Nanobody design against the glucose PTS transporter subunit EIIB from Lactobacillales

Target sequence: TEYTDREVQYKKTGGYDAPGILAALGGQENIQAIDNCITRLRLVLADANKVDDDKLKQLGALGVVHLDAQNVQVIIGTKVTTVRNQLEMILG

Starting nanobody (VHH): QVQLQESGGGLVQAGGSLRLSCAGSGRLSDNYEVAWFRQAPGKEREFVSSIDLKRGQRVYRDSVKGRFTIARDNAANAVYLQMNSLKPEDTAVYYCAAEDWSERAAYWGQGTQVTVSS

The site on the target centers on the loop Cys37, Ile38 and Thr39, followed by Arg40. Around it lie the strand residues Asp35, Asn36, Arg42, Leu62, Val65, Leu67, Gln73 and Ile75, and Thr78 in another loop. Numbering runs sequentially along each chain, not by an antibody scheme.

All structures and binding effects here are computed, not measured. Each round mutates the parent, meaning the best nanobody so far. Mutations made together share one outcome, so explanations are inferences.

Round 1 makes Glu33→Phe/Ser50→Thr/Arg104→Ser, and predicted association is strongly disfavored relative to the parent. In the parent, Glu33 of CDR1 hydrogen-bonds to the target's Ile38 and Thr39 backbone and Thr39 side chain, and forms a salt bridge with Arg40. Ser50 of CDR2 also bonds to Arg40. The variant has no reliable pose, but a phenyl ring cannot replace those carboxylate bonds, which plausibly outweighs removing Arg104's charge from near the target's Arg84.

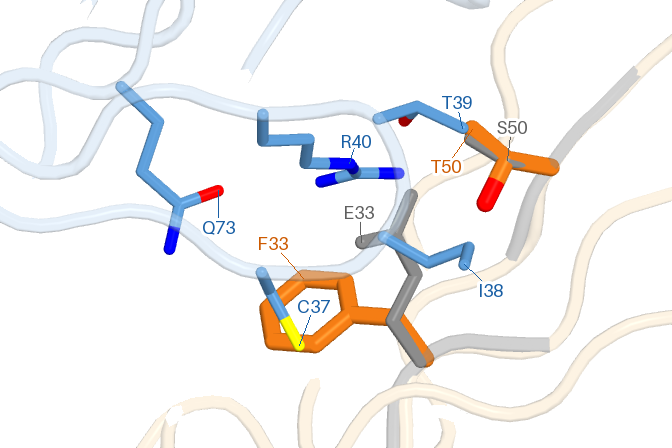
Glu33→Phe/Ser50→Thr laid onto the parent's pose near Cys37 to Arg40, with old side chains gray, new ones orange and target residues blue. Throughout, dashed lines are the polar contacts of just the one model drawn; the text counts only contacts that most of the models share.

What Ser50→Asp/Ala106→Leu does in round 2 is reduce predicted binding. Aspartate might seem a natural partner for the target's Arg40, but it replaces a small neutral hydroxyl with a charge where Glu33 already supplies one. Leucine adds bulk where CDR3's Ala106 only grazes target Ile38. No dependable pose emerges to show which matters.

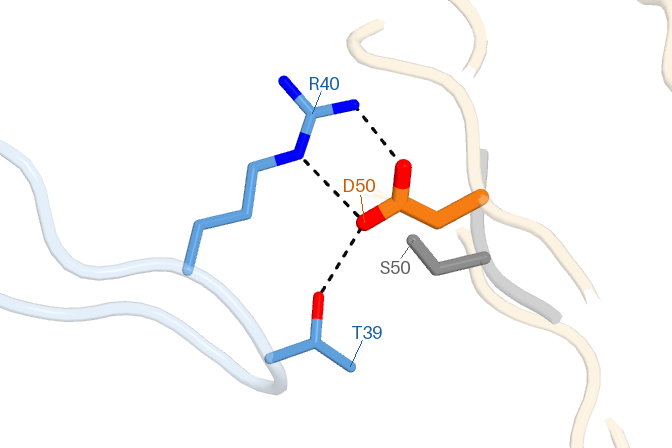
Ser50→Asp beside the target's Thr39 and Arg40.

For round 3's Asp52→Asn/Ala106→Leu variant, predicted binding deteriorates sharply, and its placement is uncertain. CDR2's Asp52 lies at the fringe of the target's Arg40 and Gln73, so neutralizing it may remove a longer-range attraction to the arginine. Leu106, shared with the previous round, could also be responsible.

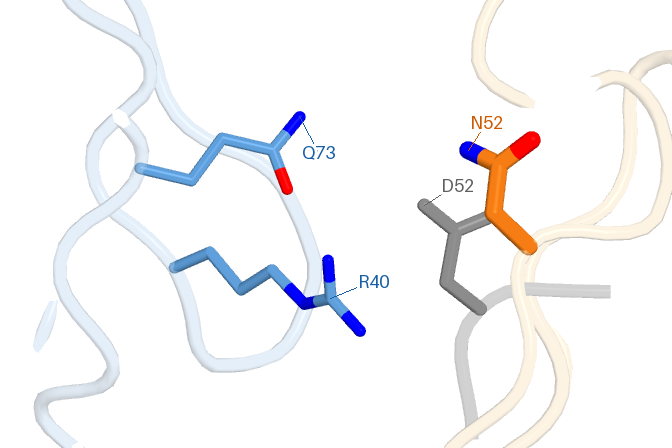
Asp52→Asn near the target's Arg40 and Gln73.

Versus the parent, round 4's Ser50→Leu/Arg55→Ile/Asp100→Gln variant is predicted to be a much weaker binder. Leucine cannot make the serine's hydrogen bond to target Arg40 and may crowd that polar spot. Arg55 in CDR2 rested against target Leu67, and Asp100 in CDR3 only brushed Cys37. What their replacements touch is unresolved.

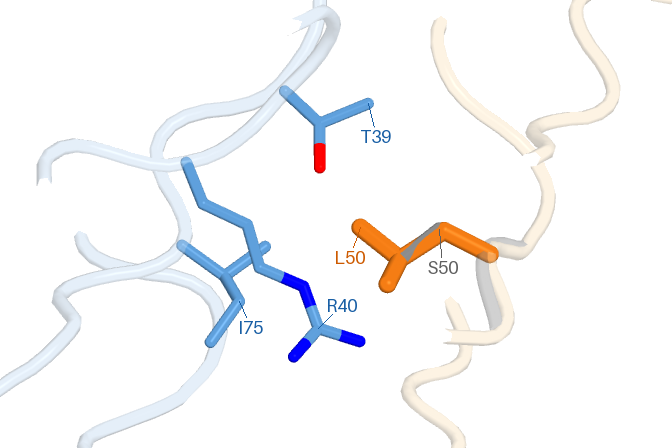
Ser50→Leu laid onto the parent's pose, with the target's Thr39, Arg40 and Ile75.

With Glu33→Asp/Asp52→Thr in round 5, modelled association is disfavored, and no pose is trustworthy. Aspartate keeps the charge at position 33 but is one methylene shorter, perhaps too short to reach the target's loop backbone and Arg40 together. Thr52 also removes an acid from that arginine's neighborhood.

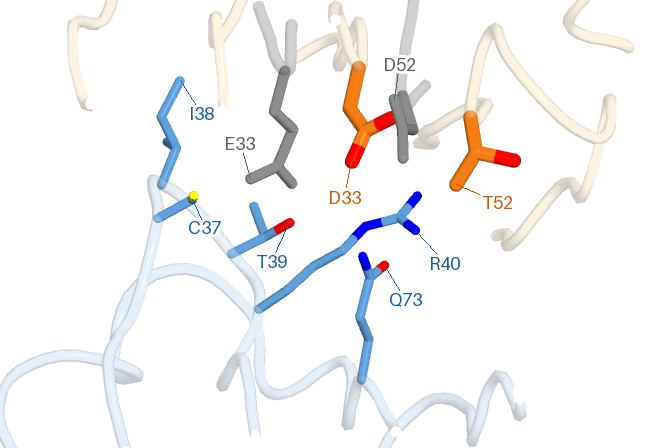
Glu33→Asp/Asp52→Thr with the target's Cys37 to Arg40 and Gln73.

In round 6, Glu33→Arg/Ser50→Arg/Arg104→Lys greatly reduces predicted binding. Residues that bonded to the target's Arg40 become long cations, so repulsion and crowding are likely, although the model settles on no pose. The lysine keeps a positive charge at position 104.

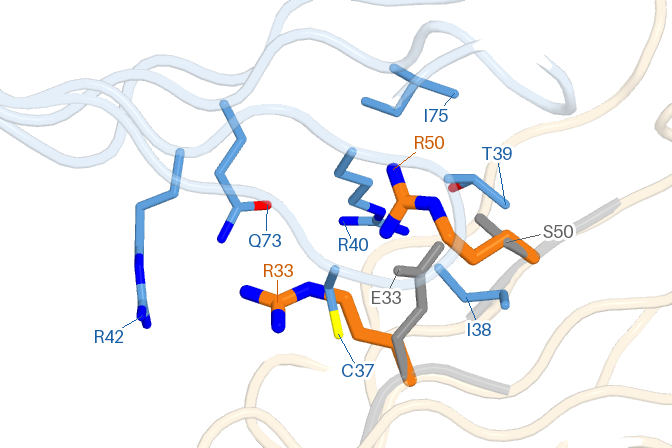
Glu33→Arg/Ser50→Arg laid onto the parent's pose, with the target's Cys37 to Arg40 and Arg42.

For the Asp100→Asn/Arg104→Lys variant of round 7, predicted binding improves, and it becomes the parent. The contacts at these CDR3 positions do not explain the gain: Asn100 still only brushes target Cys37, and Lys104 still sits near the like-charged Arg84. The result does suggest that the lysine was not the main problem in round 6.

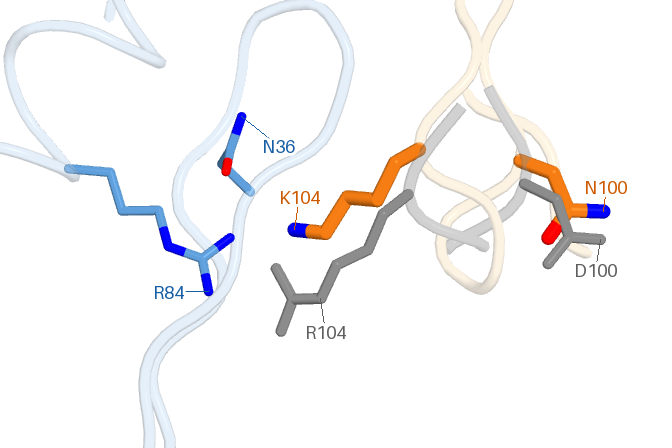
Asp100→Asn/Arg104→Lys with the target's Asn36 and Arg84.

Round 8's Glu33→Leu/Ala35→Tyr/Ile51→Tyr variant is expected to bind far more weakly than the new parent. Leucine approximates glutamate's size but offers nothing to the target's backbone amides or Arg40. The tyrosines demand room where Ala35 lightly met target Ile38 and Thr39, and Ile51 lightly met Arg40. No credible pose is found.

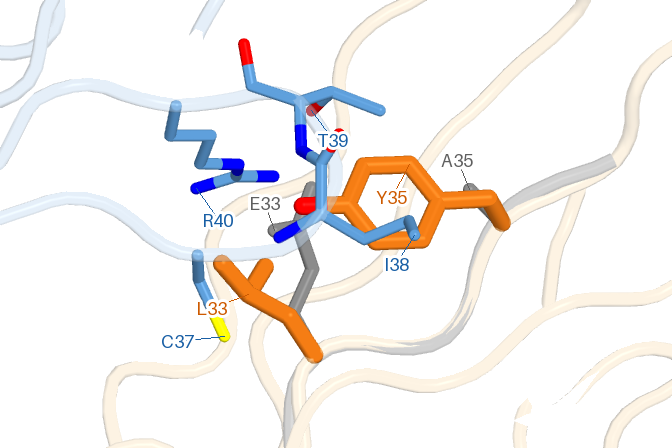
Glu33→Leu/Ala35→Tyr laid onto the parent's pose against the target's Cys37 to Arg40.

For the binder carrying Ile51→Leu/Glu99→Asp in round 9, computed association is heavily disfavored, with no settled pose. Both changes look conservative. However, CDR3's Glu99 lies against the target's Cys37 and Ile38 and hydrogen-bonds to the Ile38 backbone, which a shorter acid may not reach. Leu51 could also alter how CDR2 sits.

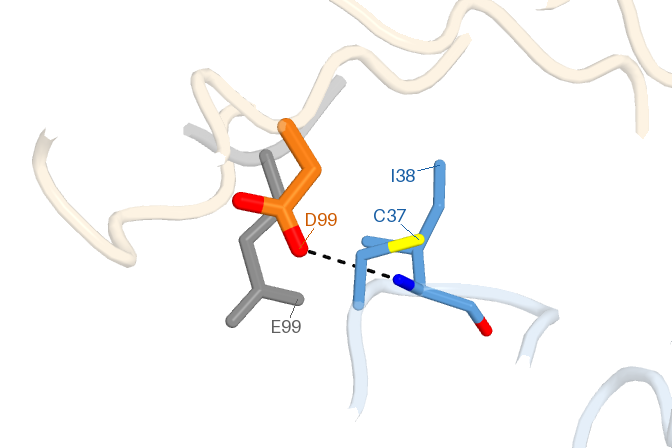
Glu99→Asp beside the target's Cys37 and Ile38.

The effect of Arg55→Tyr/Val59→Asp/Glu99→Lys in round 10 is to lower predicted binding. Lys99 still lies along target Cys37 and Ile38, but trades the Ile38 backbone bond for one to the Asn36 backbone. Tyr55 keeps the contact with target Leu67. Asp59 stays against target Ile75, placing a charge on a hydrophobic surface that probably suits valine better.

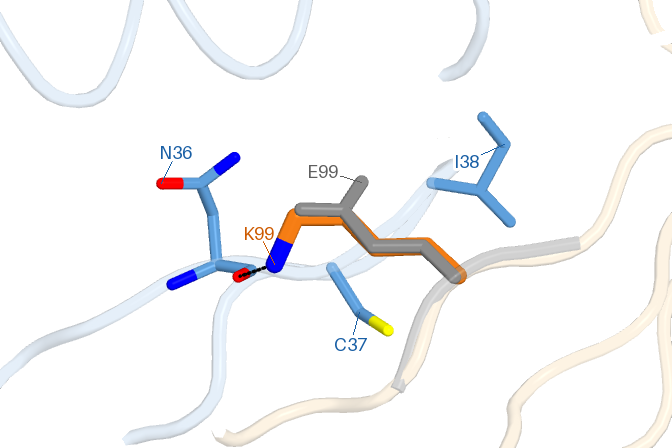
Glu99→Lys with the target's Asn36, Cys37 and Ile38.

For round 11's Gln57→Tyr/Val59→Trp/Ala97→Phe variant, predicted binding falls steeply, and the pose shifts. Tyr57 gives up the glutamine's contacts with target Arg40 and Val65, meeting Tyr3, Ile75 and the Leu62 backbone instead. Trp59 leaves Ile75 for a patch including Thr39, Leu62 and Thr78, while Phe97 stays on Ile38. The nanobody's Asp52 gains a salt bridge to Arg40, but Glu33 loses its bonds to the loop backbone. The added aromatic surface apparently cannot make up for that displacement.

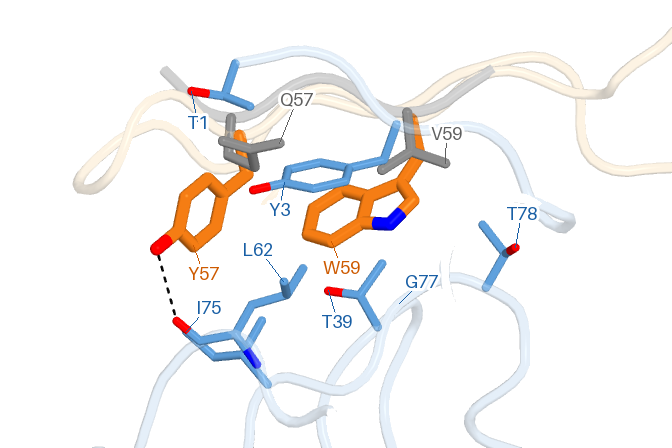
Gln57→Tyr/Val59→Trp with the parent laid onto the new pose, near the target's Tyr3, Thr39, Leu62, Ile75 and Thr78.

Against the parent, round 12's Gln57→Val/Val59→Leu/Asn100→Thr variant is modelled as much the weaker binder, without a clear pose. Gln57 bonded through its backbone to target Arg40 and leaned on Val65. Valine could keep a backbone bond but has no polar group to offer, and Leu59 may fit less well against target Ile75. Thr100 changes a marginal contact with Cys37.

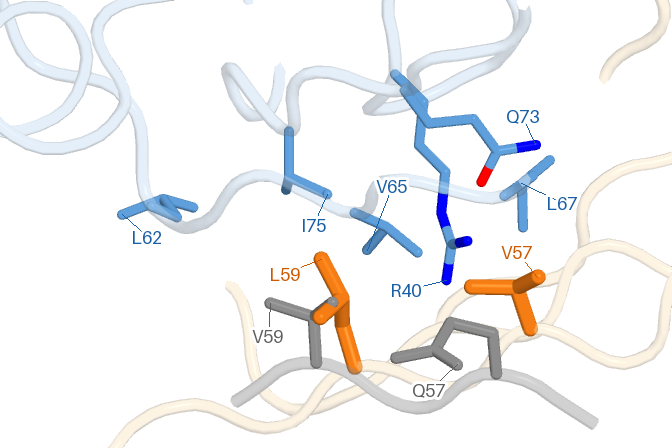
Gln57→Val/Val59→Leu with the target's Arg40, Val65 and Ile75.

With Arg55→Gly/Gln57→Thr in round 13, predicted association is favored over the parent, and both mutations carry forward. Thr57 keeps the backbone bond to target Arg40 and the contact with Val65, and adds a hydrogen bond to Arg40 that the parent lacks. Its hydroxyl and methyl seem well matched to this mixed polar and nonpolar spot. Gly55 gives up the contact with target Leu67, which appears dispensable.

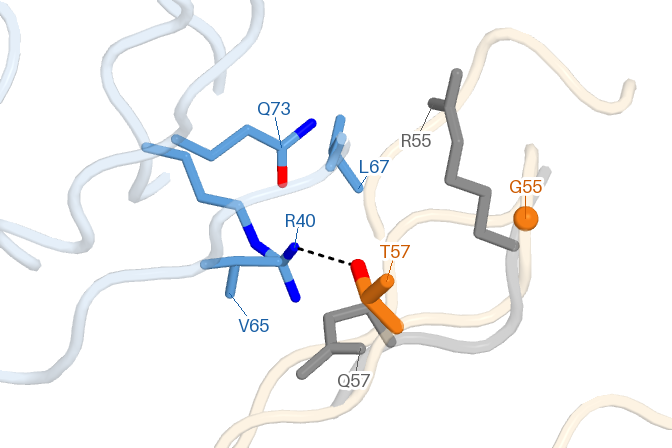
Arg55→Gly/Gln57→Thr with the target's Arg40, Val65 and Leu67.

Round 14's Glu33→Val/Thr57→Asp cuts predicted binding severely and leaves the pose undetermined. Valine cannot bond to the target's loop backbone or pair with Arg40. An acid at position 57 evidently does not compensate, and may be ill suited beside target Val65.

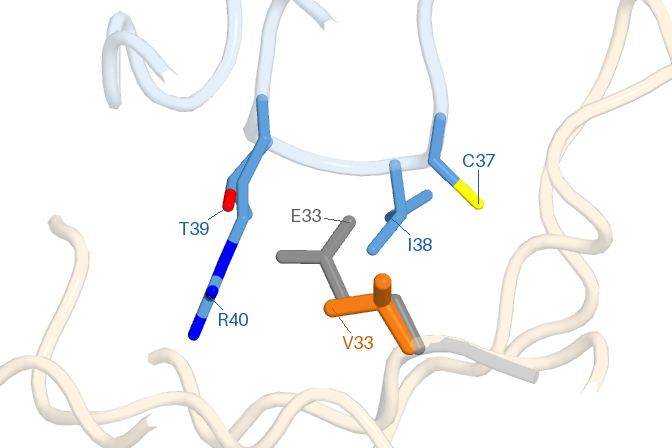
Glu33→Val laid onto the parent's pose by the target's Cys37 to Arg40.

For Val59→Leu/Trp101→Gln/Lys104→Glu in round 15, expected binding worsens greatly, again without a reliable pose. CDR3's Trp101 covers the target's Asp35, Asn36, Cys37, Arg40 and Arg42, a broad surface that glutamine cannot span. Glu104 should suit the nearby target Arg84, but any benefit is hidden by the loss of the ring or by Leu59 beside target Ile75.

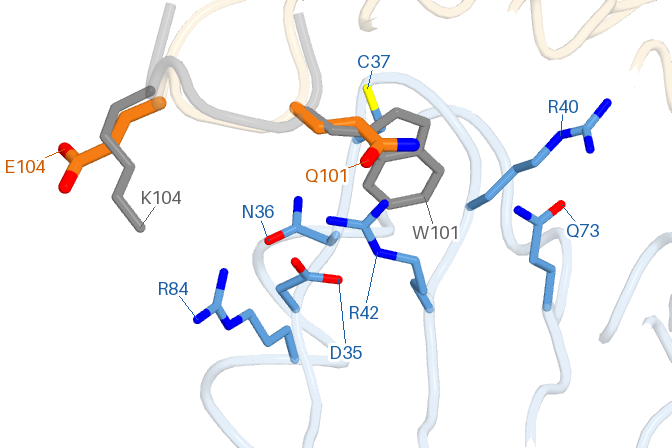
Trp101→Gln/Lys104→Glu laid onto the parent's pose, with the target's Asp35 to Cys37, Arg40, Arg42 and Arg84.

Versus the parent, round 16's Ser29→Thr/Lys54→Arg/Gly55→Tyr variant is predicted to be the stronger binder, and it takes over as parent. Tyr55 restores contact with target Leu67, setting an aromatic ring against a hydrophobic side chain. Positions 29 and 54 make no lasting target contact before or after. Tyrosine is thus the likeliest contributor, though it is not tested alone and also appeared in round 10's weaker combination.

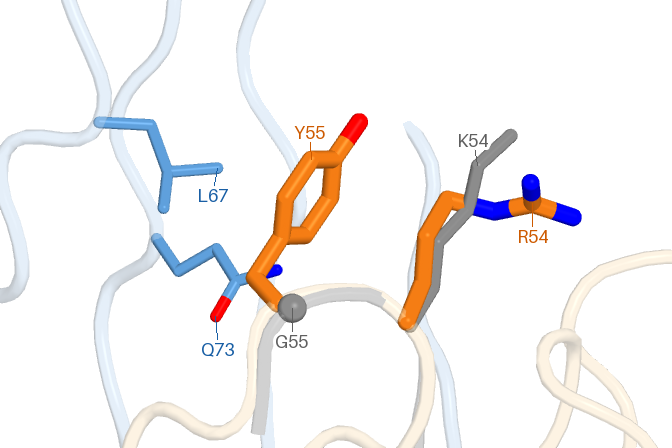
Lys54→Arg/Gly55→Tyr near the target's Leu67 and Gln73.

For the binder carrying Ala35→Val/Val59→Thr in round 17, modelled association is strongly disfavored. Val35 presses more closely on target Ile38 and Thr39, Thr59 touches Leu62 as well as Ile75, and Lys104 gains a bond to the Asn36 backbone. Yet framework residues Phe37 and Phe47 lose contact with target Thr39 and Ile75 respectively, and Ser50 loses its backbone bond to Arg40. The valine may wedge the surfaces apart, or the threonine's hydroxyl may sit poorly on the hydrophobic patch.

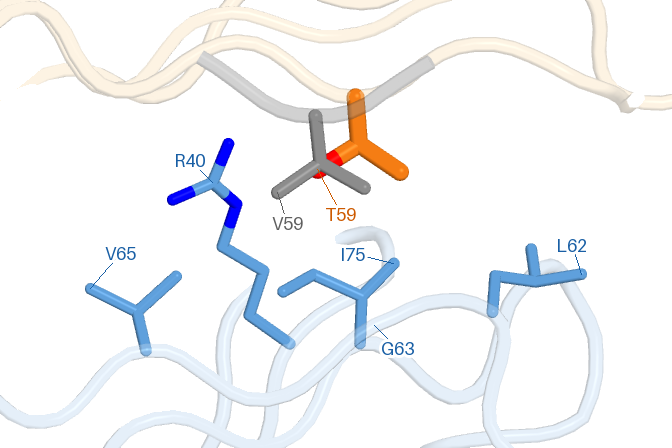
Val59→Thr with the target's Leu62, Val65 and Ile75.

In round 18, Ile51→Val/Asp52→Gln/Ala106→Glu sharply reduces predicted binding, and no convincing pose results. Asp52 hydrogen-bonds to target Gln73 in this parent, and glutamine changes both its reach and its charge. Glu106 brings an acid close to the target's hydrophobic Ile38, while Val51 trims a residue only marginally in contact with Arg40.

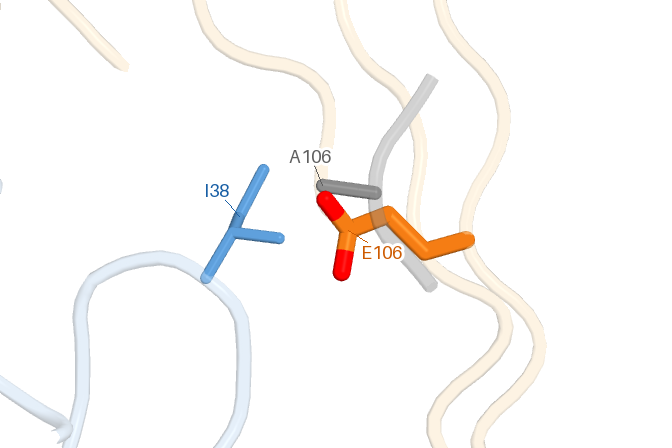
Ala106→Glu beside the target's Ile38.

The best design overall is the round 16 variant, which differs from the start by Ser29→Thr/Lys54→Arg/Arg55→Tyr/Gln57→Thr/Asp100→Asn/Arg104→Lys. It is predicted to bind far better than the start, with moderate confidence in the modelled interface.

Final sequence: QVQLQESGGGLVQAGGSLRLSCAGSGRLTDNYEVAWFRQAPGKEREFVSSIDLRYGTRVYRDSVKGRFTIARDNAANAVYLQMNSLKPEDTAVYYCAAENWSEKAAYWGQGTQVTVSS

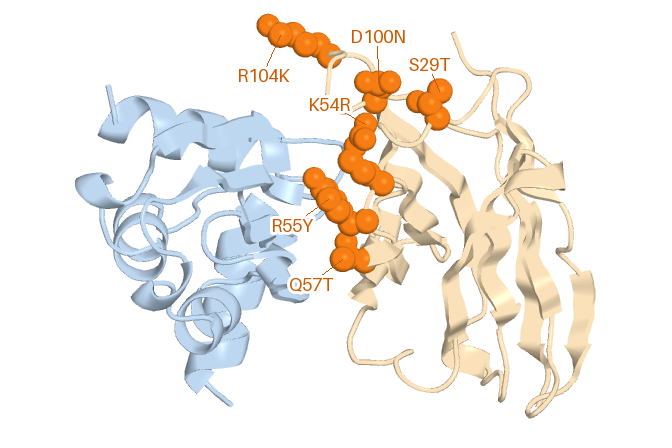
The final complex, with the target pale blue, the nanobody pale orange and side chains that differ from the start as orange spheres.

The predictions favor a binder built around the target's Cys37 to Arg40 stretch. On the nanobody, that means full-length glutamates at 33 and 99 to reach the loop backbone, with Glu33 also pairing with Arg40. Small hydroxyl residues, Ser50 and Thr57, bond to the same arginine, Asp52 meets target Gln73, and the broad ring of Trp101 covers target Asn36, Cys37, Arg40 and Arg42.

Around this polar center, the predictions favor well-fitted nonpolar contacts: Val59 on target Ile75, Tyr55 on Leu67, Ala97 and Trp108 on Ile38, and Phe37 and Phe47 around Thr39. They disfavor shortening or replacing either glutamate, losing Asp52 or Trp101, exchanging Val59 for something larger or more polar, and adding bulk at 35, 50, 97 or 106. Each of these was tested only alongside other mutations, so the case is strongest where losses recur, as at 33, 50 and 59.